# A minibinder against steroid delta-isomerase

An aspartate stands out at this site on steroid delta-isomerase from *Saccharopolyspora terrae*: a negative charge in a loop, beside a broad stretch of aromatic and aliphatic side chains.

Target sequence: MLDYAAPQHFPRASAPMNDVMERYIANINDPDPEFAATAFADSYTGEDPVGTGLLELTRQGSMFDLDLFDVPFTPKKAELIAPVRTTFANSAAMAFTFWAEVDGREITIDIIDVMTFDADGKIVHIDAHWGVNTIRLVD

Starting binder: SDDDDEDRKIDIDVKYDPDSKILRVKVDVKVGDQEIDVDYKAKAKNPTEEQIKKLKKQLKILLNAAVDEYPGDLEMLRLLIPLIIWILLRRFV

Structure prediction before any mutation:
Amino acid sequence: MLDYAAPQHFPRASAPMNDVMERYIANINDPDPEFAATAFADSYTGEDPVGTGLLELTRQGSMFDLDLFDVPFTPKKAELIAPVRTTFANSAAMAFTFWAEVDGREITIDIIDVMTFDADGKIVHIDAHWGVNTIRLVD
Amino acid sequence: SDDDDEDRKIDIDVKYDPDSKILRVKVDVKVGDQEIDVDYKAKAKNPTEEQIKKLKKQLKILLNAAVDEYPGDLEMLRLLIPLIIWILLRRFV
């Protein structure tokens, strides 16, 4: 079943999706304020983790910005577990380990992101697959 | 809630003050003879009563999932409770 607009089902090259997803990981490790302007549509959506409800986001936001309350959550780094997986459509996926500090303790989360792209190769939706069973304490 | 497991109880209180625009979330999780209790505040964009009711329901579902995965692991639960609260509150800001 096709859920996409027809011109977006078979992008001419998968390299833009691959590059964007690799840059997403790189931006976690070394934030670049210009990344969002080049990678995201003007507005996009996400679910992070899947099952927690839709987030409506703008290009200037980050799904990991945490200034909204006094919970001490600090992203640290991310590493791909395997190469990015592109498809014959406007979707790509990646598996990565995400390191963060929560309340003075370091954790990892094993995440699979599935992203959907528009015709210009910009991210329009992110489904982040993780849950309580993918979280580990780091000794 | 009256949906108690034999060895757990999760109490959630969510209040919004429209003058200060502060959403306050209090969570008390009891598992056996252990208790975790947190009290967090966030600025919020005028959540409706329906949105607050949904937040309480989602908190209870996710906190139960955390206890199911890590029964008796107080160290892990003390980290998961604030993470779950953060995940759900960011949609209100």

That aspartate is target Asp48. The 93-residue binder meets the site mainly through helix 2, with help from helix 1 and strand 3. All structures and binding effects here are computed rather than measured. Each design edits the baseline, meaning the best binder so far, and is compared with it.

## Helix 2 and its neighbours

The first design combines Y70F and I87L. Binder loop residue Tyr70 hydrogen-bonds to the backbone of target Val132 and Ile135, while Ile87 in helix 2 rests on target Pro49, Thr52 and Trp130. In this model, the pair appears to leave binding no better or worse. Phe70 only grazes Val132 and Leu87 keeps just Trp130, so the lost contacts seem dispensable. Neither edit is kept.

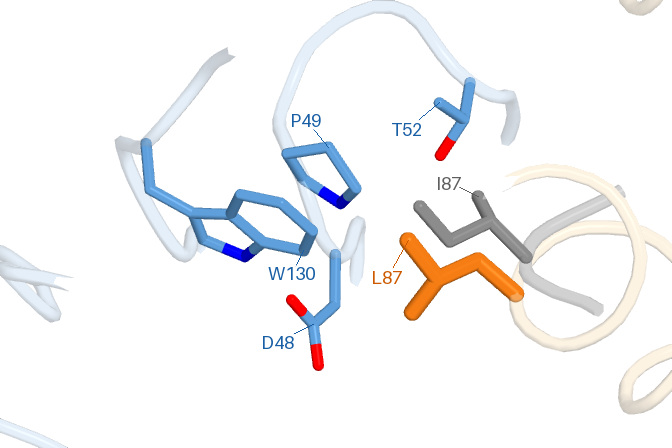
I87L beside target Asp48, Pro49, Thr52 and Trp130, with the old side chain gray, the new one orange and target residues blue. In every panel, a dashed line is a polar contact in that particular model; some don't hold up in repeat predictions, and the text doesn't count them.

Next, Y70F comes with Y40L and L80V. In strand 3, Tyr40 touches target Asp70 and Val71; in helix 2, Leu80 touches target Val132 and Ile135. The combination seems to help predicted binding and becomes the baseline. Leu40 keeps Asp70, Phe70 keeps Val132 and Val80 keeps Ile135, while binder Lys41 gains a salt bridge to target Asp70. Smaller side chains may let the surfaces settle together, but no single edit can take the credit.

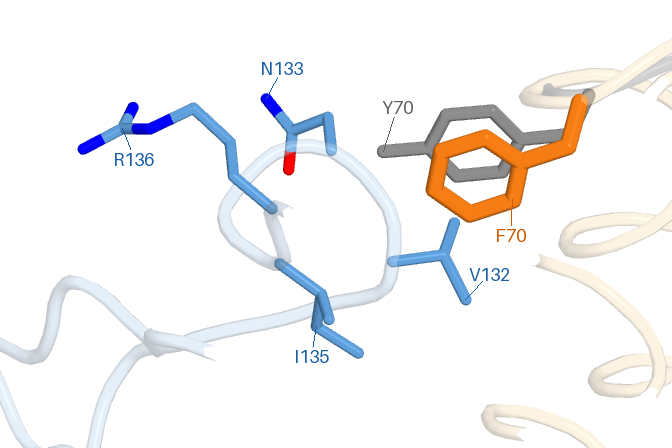
Y70F beside target Val132, Asn133, Ile135 and Arg136.

W86V replaces a helix 2 tryptophan lying against target Phe64, Phe69, Pro72 and Phe73. The modelled grip stays as it was, as does the baseline. Valine finds target Leu66, Phe69 and Val71, so a smaller hydrophobic group may suffice. The Lys41 bridge disappears at no apparent cost.

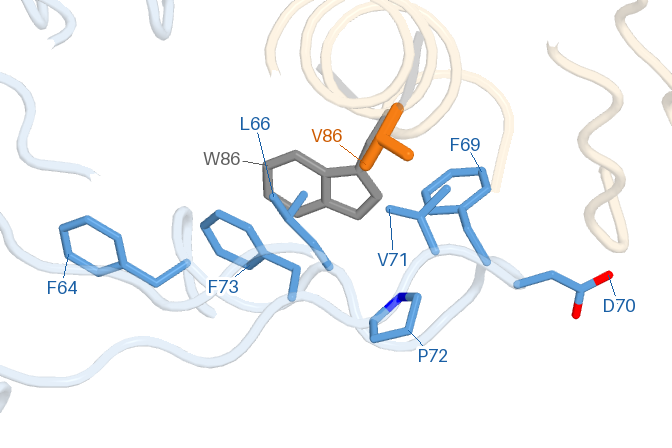
W86V among target Phe64, Leu66, Phe69, Val71, Pro72 and Phe73.

L74P changes a helix 2 leucine with no lasting target contact. Per the model, it probably lowers affinity. Proline makes no steady contact either; lacking an amide hydrogen and restricting the backbone, it may disturb the helix.

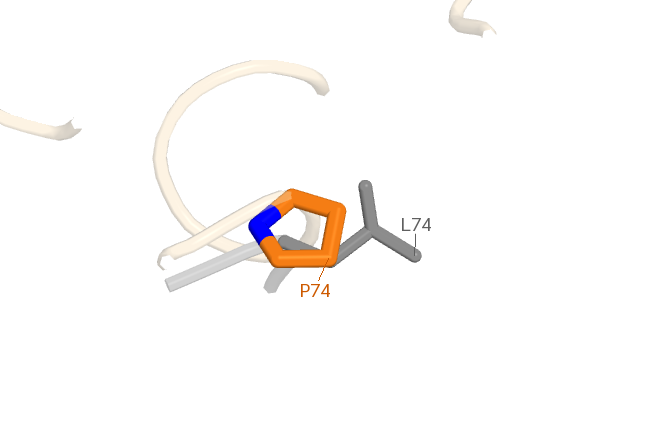
L74P, with no target residue near enough to draw.

M76Q alters a helix 2 methionine that leans on target Arg136 and Leu137. My guess from the prediction is that it weakens binding. Glutamine retains only Leu137, and its polar amide probably suits this surface less well.

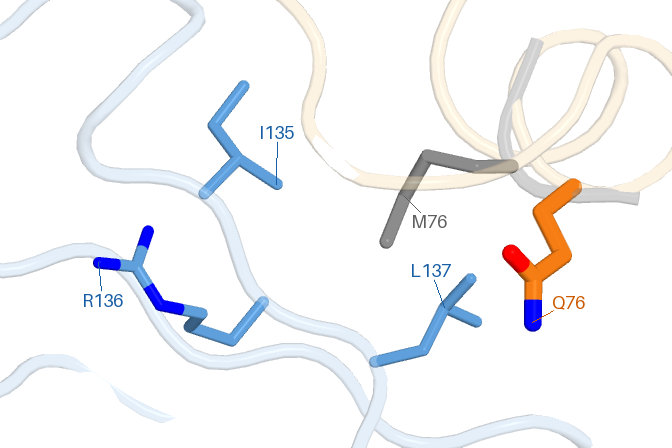
M76Q beside target Ile135, Arg136 and Leu137.

L83F enlarges a helix 2 residue touching target Phe73. Against the baseline, this variant is predicted to be the weaker binder. Yet the ring also reaches target Phe98, Ala100, Ile107 and Ile109. The added contacts do not explain the loss, though crowding might.

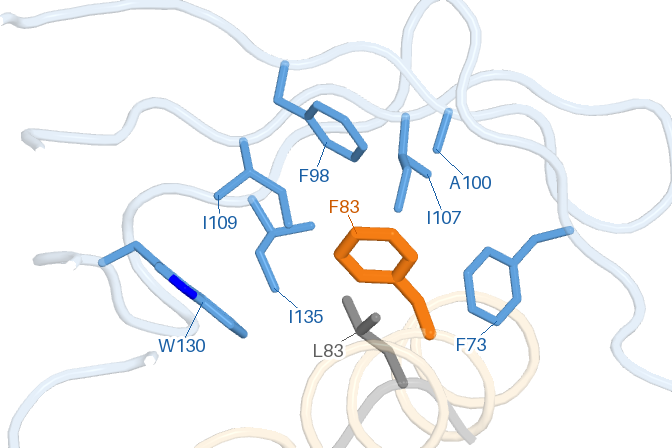
L83F among target Phe73, Phe98, Ala100, Ile107 and Ile109.

## Around the target's Asp48 loop

L88A and R90F sit late in helix 2. Leu88 touches target Thr52, while Arg90 binds target Asp48 by salt bridge and backbone hydrogen bond and lies against target Leu55 and Phe69. In this model, the pair appears to leave the binder worse at binding. The pose shifts, Ala88 loses contact and Phe90 meets target Met63. Losing the charge pair is a plausible cause, though it is not isolated.

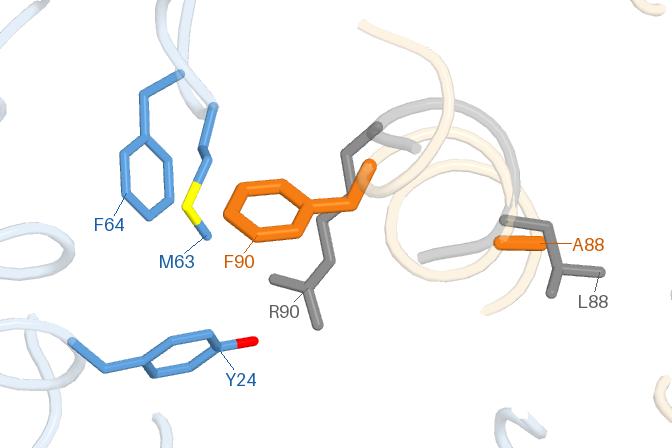
R90F and L88A with target Tyr24, Met63 and Phe64, the old binder laid onto the new pose.

L79I changes a helix 2 contact with target Val102 and Arg105, and comes with I87L at the target's Pro49, Thr52 and Trp130 patch. Together they seem not to matter for predicted binding, and the baseline stands. Ile79 trades Arg105 for target Ile107 and Leu87 keeps the same partners, as suits such conservative swaps.

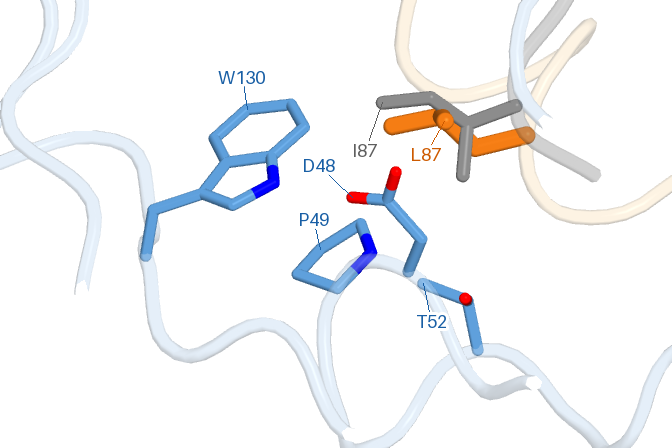
I87L beside target Asp48, Pro49, Thr52 and Trp130.

W86D and R90K alter the tryptophan on the target's phenylalanines and the arginine on its Asp48. The modelled grip is greatly loosened. The binder cannot be placed reliably, so there are no contacts to read. A carboxylate among aromatic rings is probably costly, and lysine may not reproduce arginine's hydrogen bonding.

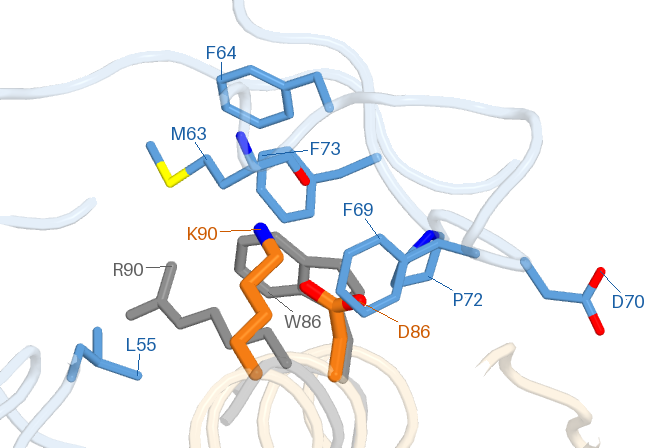
R90K and W86D laid onto the earlier pose, near target Leu55, Met63, Phe64, Phe69 and Phe73.

K53E changes a helix 1 lysine without steady contacts, and R91F replaces a helix 2 arginine hydrogen-bonded to target Thr52 and Gly53. Per the model, affinity probably falls sharply. In a shifted pose, Glu53 remains unengaged and Phe91 lies on target Asp48, Leu55 and Leu57. The ring cannot replace those hydrogen bonds, which may be the trouble.

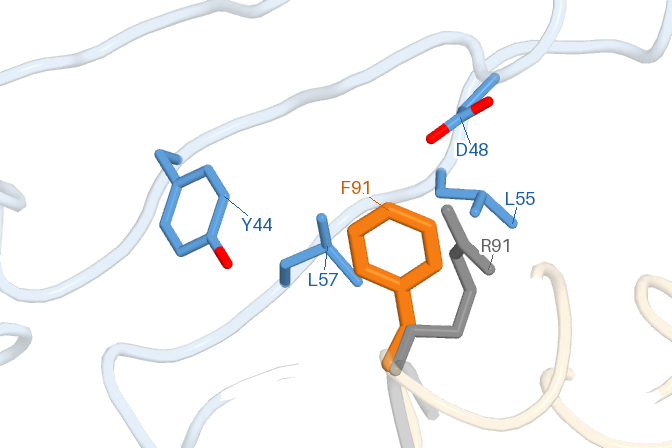
R91F near target Tyr44, Asp48, Leu55 and Leu57, the old binder laid onto the new pose.

L40I, L83A and L88Y replace leucines touching target Asp70, Phe73 and Thr52, respectively. I expect from the prediction that they weaken binding severely. No dependable pose emerges. Alanine may leave a hollow and tyrosine may be too bulky, but the effects cannot be separated.

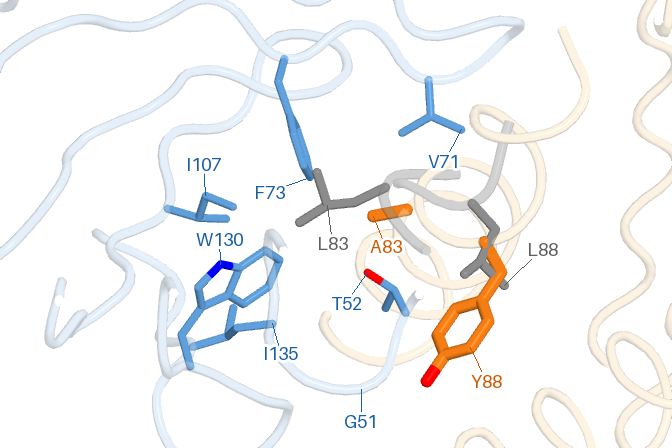
L83A and L88Y with target Thr52, Phe73, Ile107 and Trp130.

## Strand 3 and the helical face

K41W, Q58E and E75W all change polar contacts. Binder Lys41 pairs with target Asp70, Gln58 in helix 1 hydrogen-bonds to the backbone of target Thr52, and Glu75 in helix 2 bridges to target Arg105. This variant is probably a weaker binder than the baseline, as modelled. Trp41 merely brushes target Leu68, Glu58 loses contact, and Trp75 lies on target Arg105 and Leu137. The new packing apparently fails to repay the lost polar bonds.

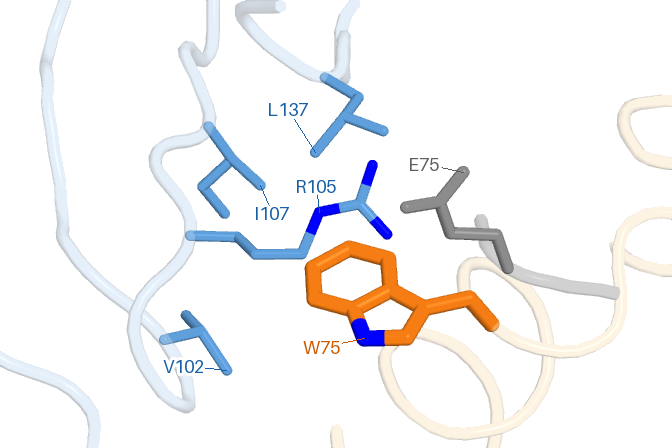
E75W beside target Val102, Arg105, Ile107 and Leu137.

A42V, I87W and R90V change a strand 3 alanine on target Phe69, the isoleucine by target Trp130 and the arginine on target Asp48. In this model, the binder appears far worse at binding. The pose moves: Val42 grazes target Leu68, Trp87 hydrogen-bonds to Asp48 and reaches target Phe98 and Ile111, and Val90 meets target Met63 and Leu66. Added bulk and the missing salt bridge could both contribute.

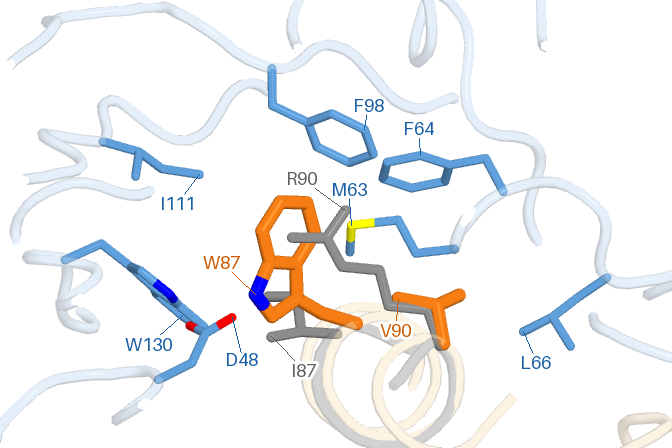
I87W and R90V near target Asp48, Met63, Leu66, Phe98 and Trp130, the old binder laid onto the new pose.

A66M lengthens a helix 1 residue that just reaches target Val132. It seems to hurt predicted binding. Methionine packs against target Val132 and Ile135, but binder Ile87 leaves target Pro49 and Thr52, suggesting that the longer chain acts as a wedge.

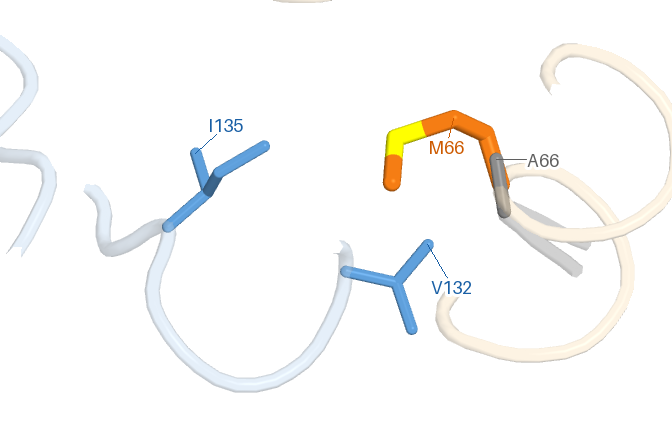
A66M beside target Val132 and Ile135.

P82A and L89Y alter helix 2, where Pro82 touches target Pro72 and Leu89 has no steady partner. The computed grip is loosened. Neither new residue holds a target contact, so lost proline packing or a changed helix shape may be responsible.

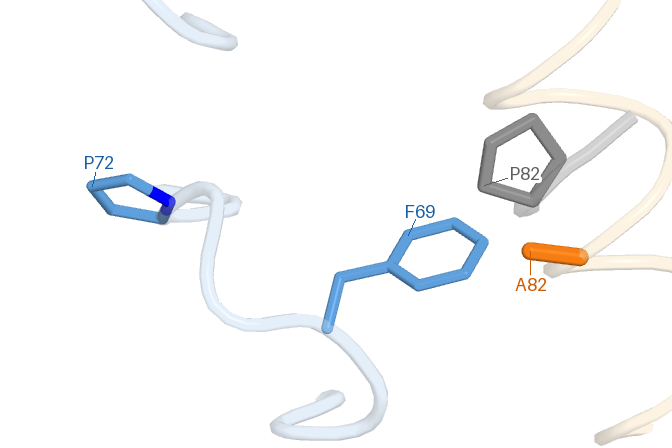
P82A near target Phe69 and Pro72.

L89V changes that same unengaged leucine alone. Per the model, it probably does not alter affinity, and it is not kept. Valine also stays clear of the target, which fits the tolerance.

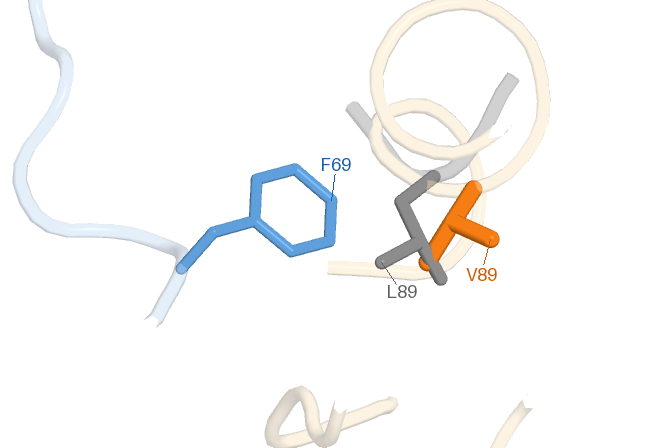
L89V near target Phe69.

## Helices 1 and 2 along the target's loops

E69H, I84L and R90E come together. In helix 1, Glu69 touches target Val132 and Asn133; in helix 2, Ile84 grazes Val132 and Arg90 holds target Asp48. My reading of the prediction is that binding weakens greatly. In a shifted pose, His69 keeps Val132, Leu84 meets target Trp130 and Glu90 only skims target Phe73. Repulsion between the new glutamate and Asp48 is a likely contributor.

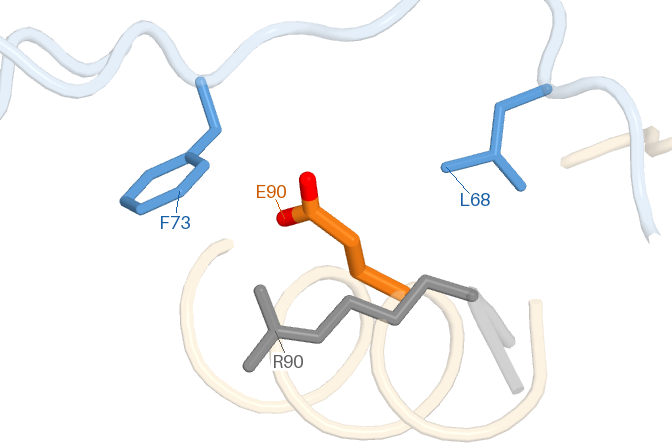
R90E near target Leu68 and Phe73, the old binder laid onto the new pose.

K53E and I87L now pair up, changing the unengaged helix 1 lysine and the isoleucine on target Pro49, Thr52 and Trp130. This variant is predicted to be the stronger binder and becomes the baseline. The pose shifts, with Leu87 on target Ile109 and Trp130, and binder Gln58 hydrogen-bonding to target Thr52 and the Asp48 backbone. Glu53 still has no steady contact. Neither edit brought a gain in other company, so the benefit may depend on the combination.

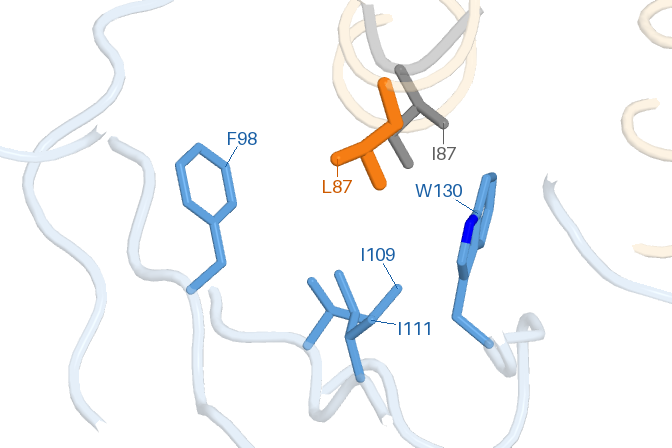
I87L among target Phe98, Ile109, Ile111 and Trp130, the old binder laid onto the new pose.

K54F replaces a helix 1 lysine that hydrogen-bonds to the backbone of target Leu54 and touches target Leu55. In this model, the edit appears to leave the binder better at binding, and it is kept. The ring lies along target Thr52, Gly53, Leu54 and Leu55, where broad packing probably outweighs the lost hydrogen bond.

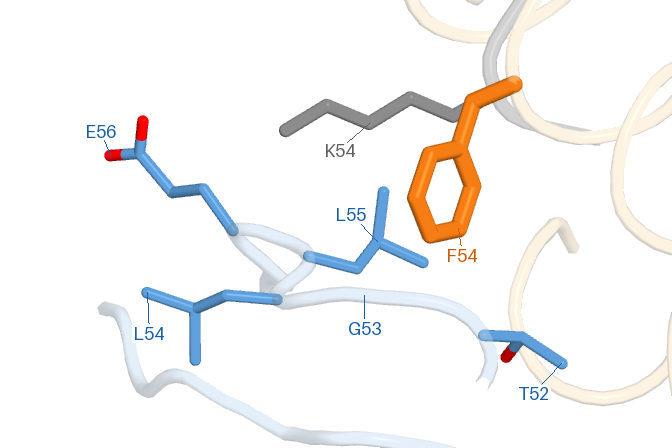
K54F beside target Thr52, Gly53, Leu54, Leu55 and Glu56.

## The whole interface

This last design is the best overall, carrying Y40L, K53E, K54F, Y70F, L80V and I87L. It is predicted to bind far better than the start, with a confidently modelled interface.

Final binder: SDDDDEDRKIDIDVKYDPDSKILRVKVDVKVGDQEIDVDLKAKAKNPTEEQIEFLKKQLKILLNAAVDEFPGDLEMLRLVIPLIIWLLLRRFV

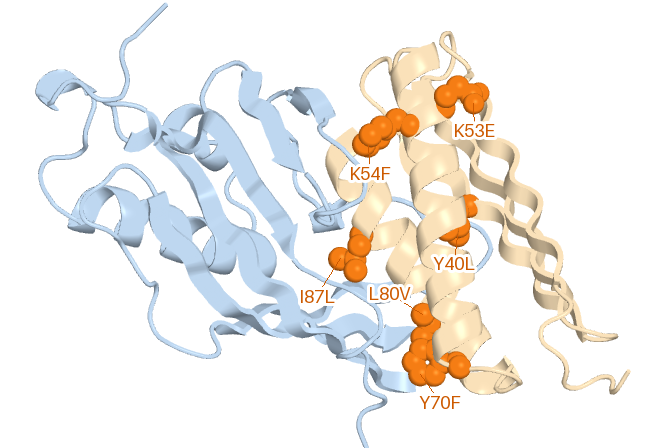
The final complex, with the target pale blue, the binder pale orange and side chains changed from the start as orange spheres.

The predictions favor a hydrophobic face on helix 2. Binder Met76, Leu79, Val80, Leu83, Trp86 and Leu87 cover a surface that includes target Phe73, Phe98, Val102, Ile109, Trp130 and Ile135. Fit seems to count for more than bulk: leucine is preferred to phenylalanine at binder position 83, and valine is tolerated at 86 in the earlier pose. On helix 1, they favor an aromatic ring at 54 and a small residue at 66, with Gln58 supplying hydrogen bonds.

They also favor keeping binder Arg90 and Arg91, which both end up bridged to target Asp48. Every design replacing either fares worse, although always alongside other edits. They argue against proline at binder position 74, a polar amide at 76 and, less certainly, acidic side chains at 86 or 90.